Substitutions in a minibinder against S-adenosylmethionine decarboxylase proenzyme

The binder covered a surface made mostly of beta strands on bacterial S-adenosylmethionine decarboxylase proenzyme, where valines and other nonpolar residues lay among histidines and acidic side chains. All structures and binding effects described here were predicted by computation, and none was measured experimentally.

Target sequence: MQSLGRHVLAEIYGCRFEVLNDVKKVEDIMVNAALEAGAEIREFVFHKFSPQGVSGVVVISESHLAIHTWPELGYAALDVFTCGDRVNPWDACNYVAEMFSAGDMKASEVKRGLMEQPEERLVANM

The 75-residue binder, a short strand followed by two helices, started as: RNRIYIDYEDLSIDEQIEIYKELKEEYEEMAAQLEKLIEKAKSPEEREPNERLRRFFENFAADAQEIIEALEAAQ

Here is the predicted structure of the unmutated complex.
Amino acid sequence: MQSLGRHVLAEIYGCRFEVLNDVKKVEDIMVNAALEAGAEIREFVFHKFSPQGVSGVVVISESHLAIHTWPELGYAALDVFTCGDRVNPWDACNYVAEMFSAGDMKASEVKRGLMEQPEERLVANM
Amino acid sequence: RNRIYIDYEDLSIDEQIEIYKELKEEYEEMAAQLEKLIEKAKSPEEREPNERLRRFFENFAADAQEIIEALEAAQ
Repeated sequence: MQSLGRHVLAEIYGCRFEVLNDVKKVEDIMVNAALEAGAEIREFVFHKFSPQGVSGVVVISESHLAIHTWPELGYAALDVFTCGDRVNPWDACNYVAEMFSAGDMKASEVKRGLMEQPEERLVANM
Repeated sequence: RNRIYIDYEDLSIDEQIEIYKELKEEYEEMAAQLEKLIEKAKSPEEREPNERLRRFFENFAADAQEIIEALEAAQ
């Protein structure tokens, strides 16, 4: 089944508190993740919560990256939605996990706008 | 340190519904937290970014609900 969009939902563990709690660092990492994946950025907005935690969105052409962090847990929830087949959402997720110095990441992909297609092989991304 | 990523897997319709229900709830919680900050904002410069972020999360929650409904109808 060939999809029109890919939606990766990732839980990222073992991240550094000081990175997850720094709104400028989270913003820079998320913006660069989108650029590394080859996306065209439309806009982005990020917010620092008190006493800790960051939420934000990077809007790309007809899709997005969104994140919320729990620095006290070393944990971030990330979702990356991309349209078309040019931008690989896993590249963005892996970039974010690396820049957060994550210990583990659990992620799943949901394909949207599915059409009948040849059988696909899933690829592990490390 | 090992990184675990999950290959593309054929998620059942029920599993997809559960994932989107959880995601919708996360978006709604984020929007609710931002709404409180918007009500307390003391200037347009403080309020406007939070209003934009709240609207994104509200829209994402609505999108997730539409996906949930489509998946339920496919059952």

Each mutant was made from the running best and compared with it.

Mutant 1 changed Tyr5 to Phe in the binder's strand and Tyr20 to Ala in its first helix, and was predicted to be severely damaging. Tyr5 had only grazed target Met105, whereas Tyr20 had hydrogen-bonded to target His7 and packed against His7 and Val110. The mutant could not be placed reliably on the target. Removing the Tyr20 ring and hydroxyl seemed the likelier cause, though neither substitution was tested alone.

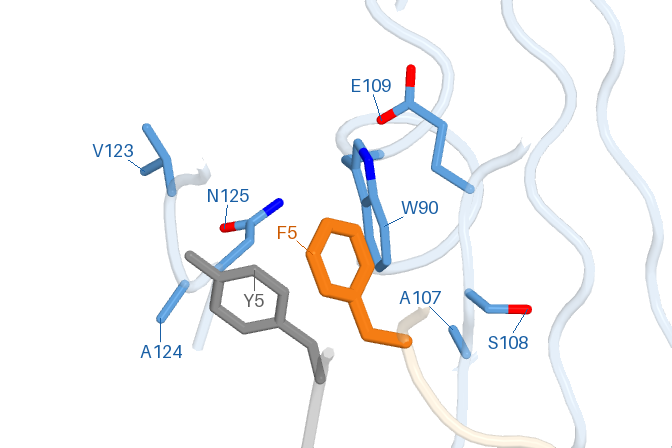
Binder Tyr5 to Phe, overlaid on the earlier pose near target Trp90, Ala107 and Glu109, with the old side chain gray, the new one orange and target residues blue. The close-ups each come from a single predicted structure, whose polar contacts are dashed; a bond that most other predictions lack is treated as absent in the text.

Mutant 2 combined Leu11 to Gln, in the loop after the strand, with Tyr27 to Trp in the first helix. The predicted effect was negative. Trp27 lay against target Asp79 without the hydrogen bond tyrosine had made, suggesting that bulk was a poor substitute for a hydroxyl beside this carboxylate. Binder position 11 stayed peripheral, the pose shifted, and binder Ile19 left target Leu9.

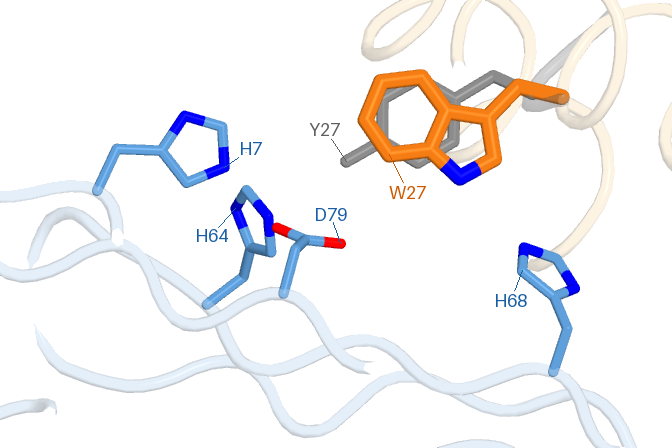
Binder Tyr27 to Trp, with target His7, His64, His68 and Asp79.

Mutant 3, Glu26 to Gln and Leu34 to Phe in the first helix, was predicted to boost binding. Phe34 kept leucine's contacts with target His47 and Phe49 and also reached Ser55, so the larger ring plausibly filled this aromatic patch better. Gln26 gave up a faint contact with target Ala77. As the pose moved, binder Tyr5 formed backbone hydrogen bonds with target Gly103 and Met105, although packing against target Leu9 and Glu109 was lost. Both substitutions were carried forward.

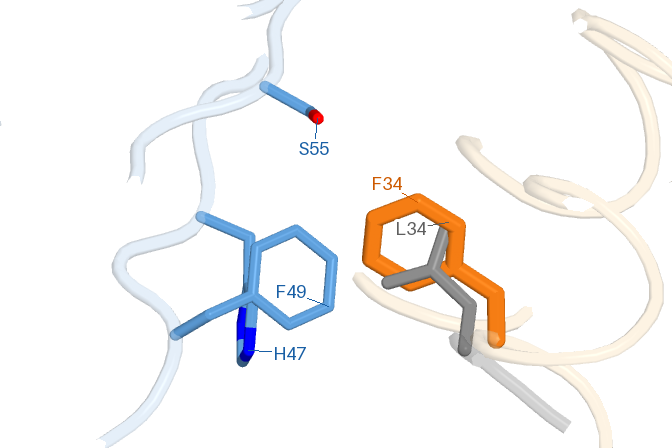
Binder Leu34 to Phe, with target His47, Phe49 and Ser55.

Mutant 4 changed Ile13 to Pro and Tyr27 to Asp, both in the first helix, and was predicted to diminish binding sharply. Ile13 had made no lasting contact, while Tyr27 had hydrogen-bonded to target Asp79. No dependable model of the new complex emerged. An aspartate facing Asp79 may have been repelled, and proline may also have disturbed the helix.

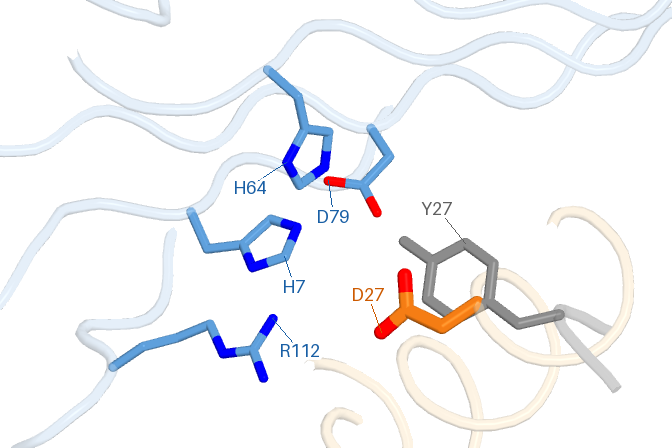
Binder Tyr27 to Asp, with target His7, His64, Asp79 and Arg112.

In mutant 5, Tyr8 to His in the loop and Asn50 to Ile in the second helix were together predicted to be advantageous. Ile50 packed against target His47, which asparagine had only brushed, perhaps because a branched hydrocarbon covered the ring better. His8 lost tyrosine's contacts with target Trp90 and Ala124. The pose shifted, returning binder Leu23 to target Leu9 but breaking backbone hydrogen bonds to target Gly103 and Met105. This mutant became the running best.

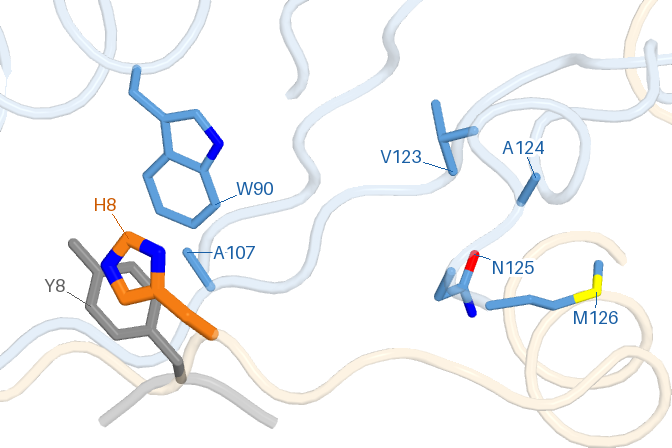
Binder Tyr8 to His, with target Trp90, Ala107 and Ala124.

Mutant 6 carried Arg3 to Asp and Ile6 to Leu in the strand, a pair predicted to be harmful. Binder position 3 traded slight contacts with target Gly103 and Asp104 for one with Asn94, and Leu6 no longer skimmed target Trp90. Binder Tyr20 also stopped packing against target His7. The local contacts were too faint to explain the result.

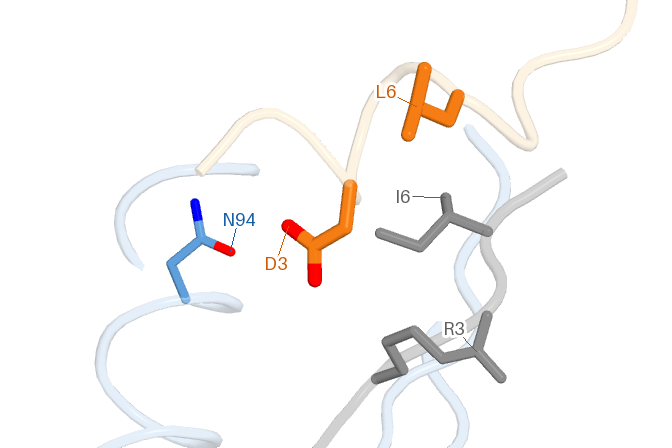
Binder Ile6 to Leu and Arg3 to Asp near target Asn94, with the old binder overlaid on the new pose.

Mutant 7 changed Gln33 to Asn in the first helix and Leu53 to Met in the second, with a negative predicted effect. Met53 kept target Val45 but exchanged His47 and Gly56 for Phe46 and Val57, while the shorter Asn33 lost a light touch on target Phe49. Binder Met30 and Arg52 lost packing against target Phe49 and Val45, respectively. Compact leucine may have fitted this sheet better than flexible methionine.

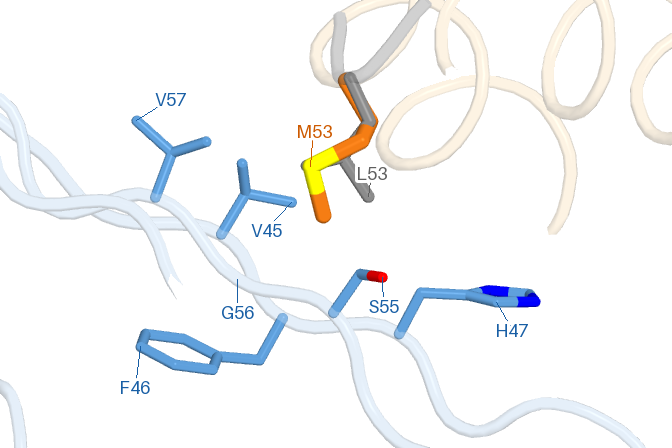
Binder Leu53 to Met, with target Val45, Phe46, His47, Gly56 and Val57.

Mutant 8, Tyr20 to Glu in the first helix and Phe57 to Leu in the second, was predicted to diminish binding. Glu20 still hydrogen-bonded to target His7 and touched Val110, but no longer packed against the histidine. Binder Leu57 retained target His68 and lost target Val57. Both changes removed a ring, suggesting that aromatic surface mattered even when the hydrogen bond survived.

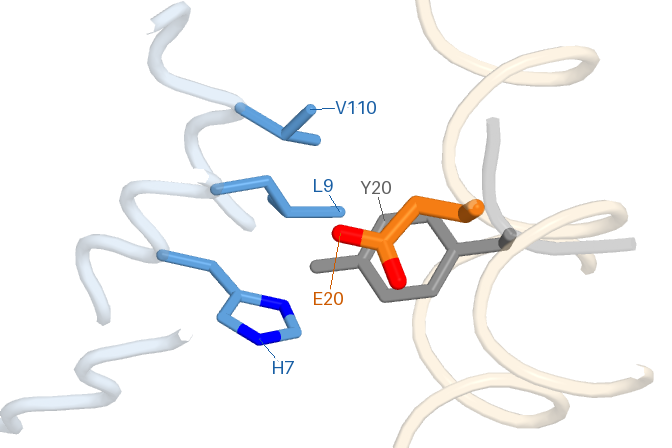
Binder Tyr20 to Glu, with target His7, Leu9 and Val110.

Mutant 9 paired Tyr5 to Phe in the strand with Ile67 to Lys in the second helix and was predicted to be damaging. Phe5 sat more firmly against target Met105. Ile67 had rested on target Arg112, whereas Lys67 merely grazed target Val110 and Lys111. A positive charge probably suited this basic loop poorly, although a cost from Phe5 could not be excluded.

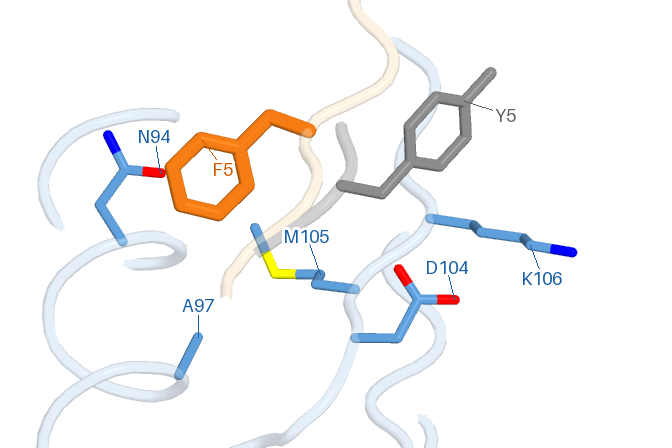
Binder Tyr5 to Phe, with target Asn94, Ala97 and Met105.

For mutant 10, Leu11 to Ile in the loop and Tyr27 to Gln in the first helix, the predicted effect was negative. Gln27 hydrogen-bonded to target His68 instead of Asp79, and Ile11 stayed marginal. In the shifted pose, binder Phe56 left target Val45 and Val59 for His64. Like tryptophan, glutamine apparently could not stand in for a hydroxyl held out on a rigid ring.

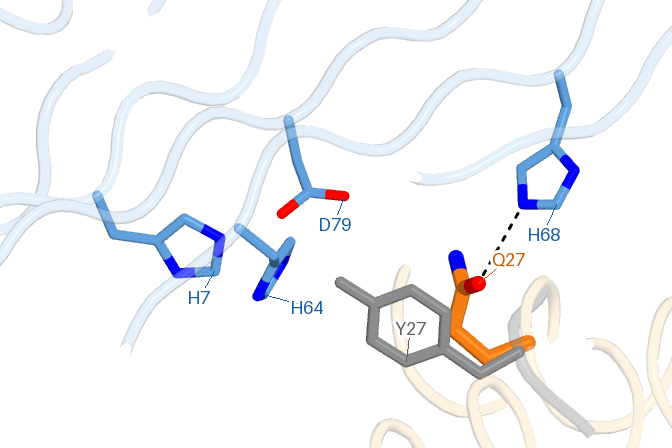
Binder Tyr27 to Gln, with target His7, His64, His68 and Asp79.

Mutant 11 changed Ile6 to Phe in the strand and Leu23 to Ser in the first helix, and was predicted to be harmful. Phe6 gained packing against target Asn94 and Met105, but the small, polar Ser23 hardly reached target Leu9. Losing that leucine-to-leucine contact may have outweighed the gain.

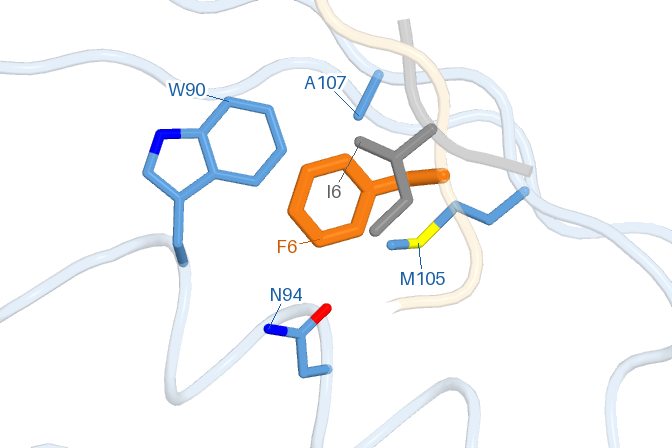
Binder Ile6 to Phe, with target Trp90, Asn94, Met105 and Ala107.

Mutant 12, Gln33 to Val in the first helix and Pro49 to Leu in the second, was predicted to diminish binding. Val33 and Leu49 turned glancing contacts into packing against target Phe49 and Val45, respectively, while binder Arg52 came away from Val45. Leucine may have displaced the arginine, but the contacts gave no clear explanation.

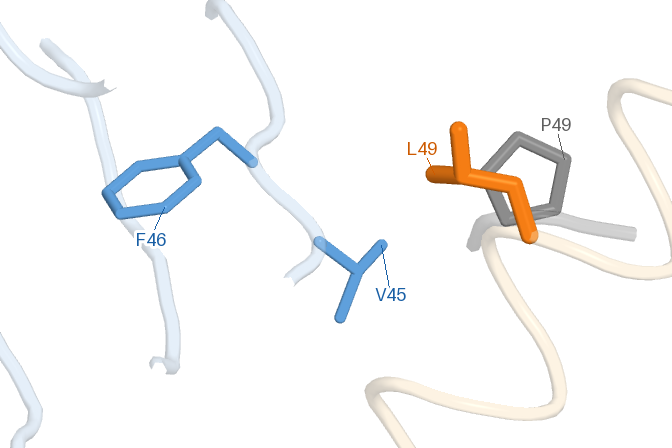
Binder Pro49 to Leu, with target Val45 and Phe46.

Mutant 13 changed Arg3 to Thr in the strand and Phe34 to Gln in the first helix. The predicted effect was strongly negative. Thr3 gained target Met105, but Gln34 kept only target Phe49, losing His47 and Ser55. Binder Met30 and Tyr20 also lost packing against target Phe49 and His7, respectively. This supported a need for a large nonpolar residue at binder position 34, without isolating it.

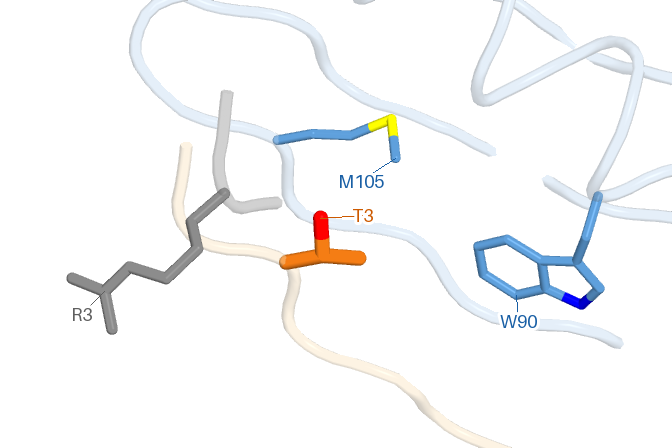
Binder Arg3 to Thr near target Trp90 and Met105, with the old binder overlaid on the new pose.

In mutant 14, Asn2 to Ala in the strand and Arg52 to Asp in the second helix were together predicted to be damaging. Arg52 had formed a salt bridge with target Glu43 and lain against Val45, and Asp52 did neither. Ala2 added only a slight contact with target Ala102, so the charge reversal seemed the likelier cause.

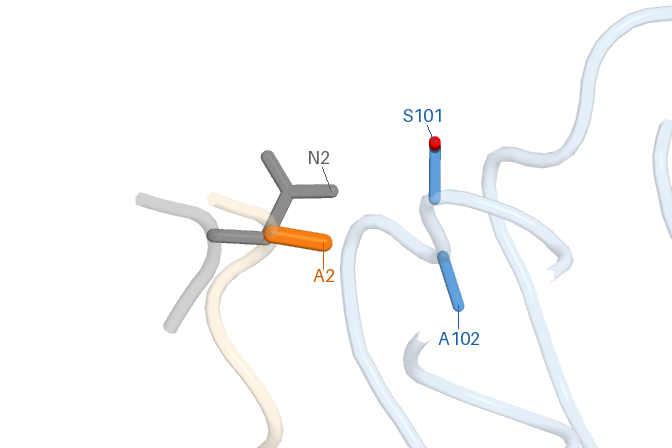
Binder Asn2 to Ala, with target Ser101 and Ala102.

Mutant 15 combined Arg1 to Gly at the binder's N terminus with Leu37 to Glu in the first helix, and was predicted to be helpful. Glu37 replaced leucine's packing against target His47 with a hydrogen bond and stayed against Phe49. Glutamate plausibly served both, offering a carboxylate to the histidine and methylenes to the phenyl ring. Gly1 lightly touched target Gly103 and Asp104, and binder Leu53 gained target Phe46. Both substitutions entered the running best.

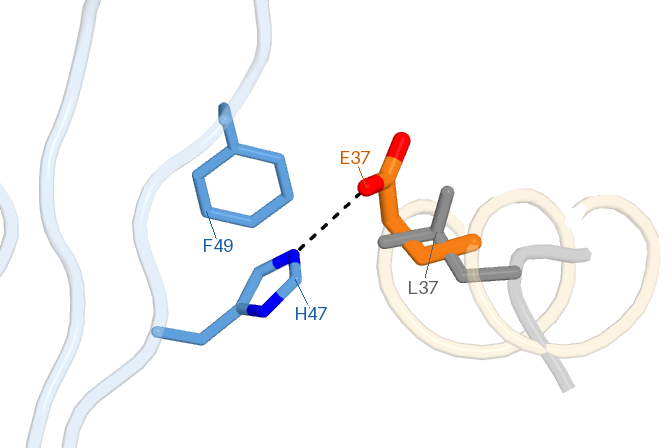
Binder Leu37 to Glu, with target His47 and Phe49.

Mutant 16, Phe60 to Leu and Ala70 to Glu in the second helix, had a negative predicted effect. Leu60 held target His64 but lost Val57, perhaps because it was too small to span both. Glu70 only skimmed target Met115. Among other rearrangements, binder Tyr5 and Arg52 lost packing against target Asn94 and Val45, respectively.

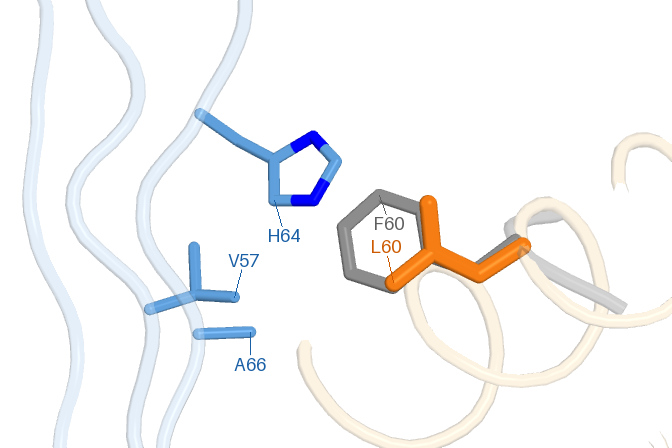
Binder Phe60 to Leu, with target Val57, His64 and Ala66.

Mutant 17 changed Asp7 to Asn in the loop and Phe56 to Leu in the second helix, and was predicted to be tolerated, with little net change. Asn7 removed a negative charge near target Glu109, while Leu56 kept target Val57 and Val59 but lost Val45. Reduced repulsion may have offset reduced packing. Neither substitution was carried forward.

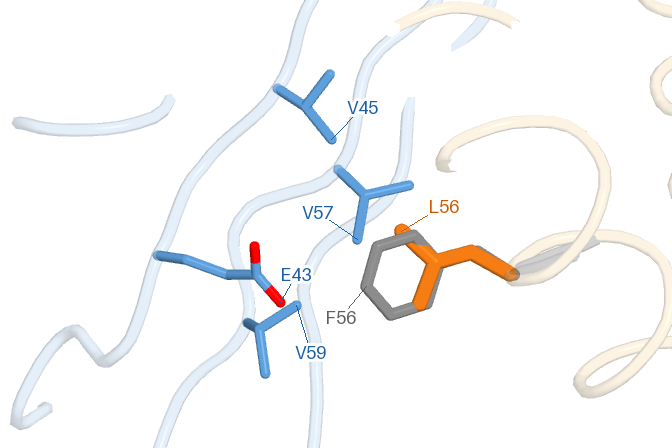
Binder Phe56 to Leu, with target Glu43, Val45, Val57 and Val59.

The overall best was mutant 15, predicted to bind far better than the starting design. It carried Arg1 to Gly, Tyr8 to His, Glu26 to Gln, Leu34 to Phe, Leu37 to Glu and Asn50 to Ile, and its interface was modelled with confidence.

Its sequence was: GNRIYIDHEDLSIDEQIEIYKELKEQYEEMAAQFEKEIEKAKSPEEREPIERLRRFFENFAADAQEIIEALEAAQ

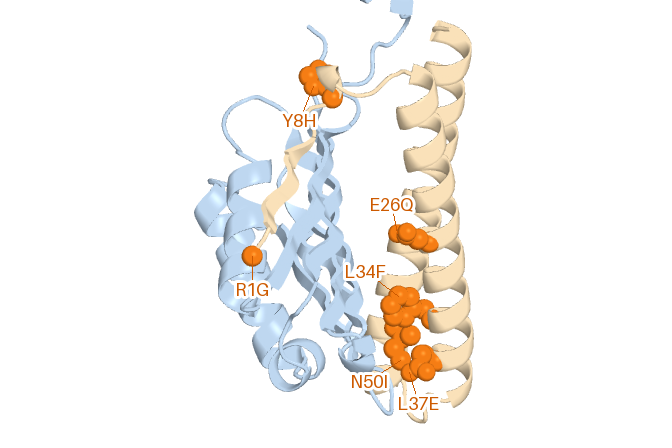
The whole final complex, with the target pale blue, the binder pale orange and side chains that differ from the start as orange spheres.

Against this target, the predictions favored a binder whose strand paired through backbone hydrogen bonds with target Gly103, Met105, Ala107 and Glu109 while its helices covered the sheet. On the first helix they favored Tyr20 and Tyr27, hydrogen-bonded to target His7 and Asp79, respectively, and nonpolar Leu23 against target Leu9. The patch around target His47 and Phe49 was best served by an aromatic ring at binder position 34, a hydrogen-bonding glutamate at 37 and a branched nonpolar residue at 50. On the second helix, Leu53, Phe57 and Phe60 surrounded target Val57, Arg52 complemented target Glu43, and position 56 appeared to accept phenylalanine or leucine.

The predictions disfavored replacing the tyrosines at binder positions 20 and 27, placing polar residues at 23 or 34, shrinking the side chains at 57 or 60, and putting an acid at 52 or a lysine at 67. Extra hydrophobic contact at the margins was not sufficient for a predicted gain. Because substitutions always came in pairs, each single-position preference remained an inference.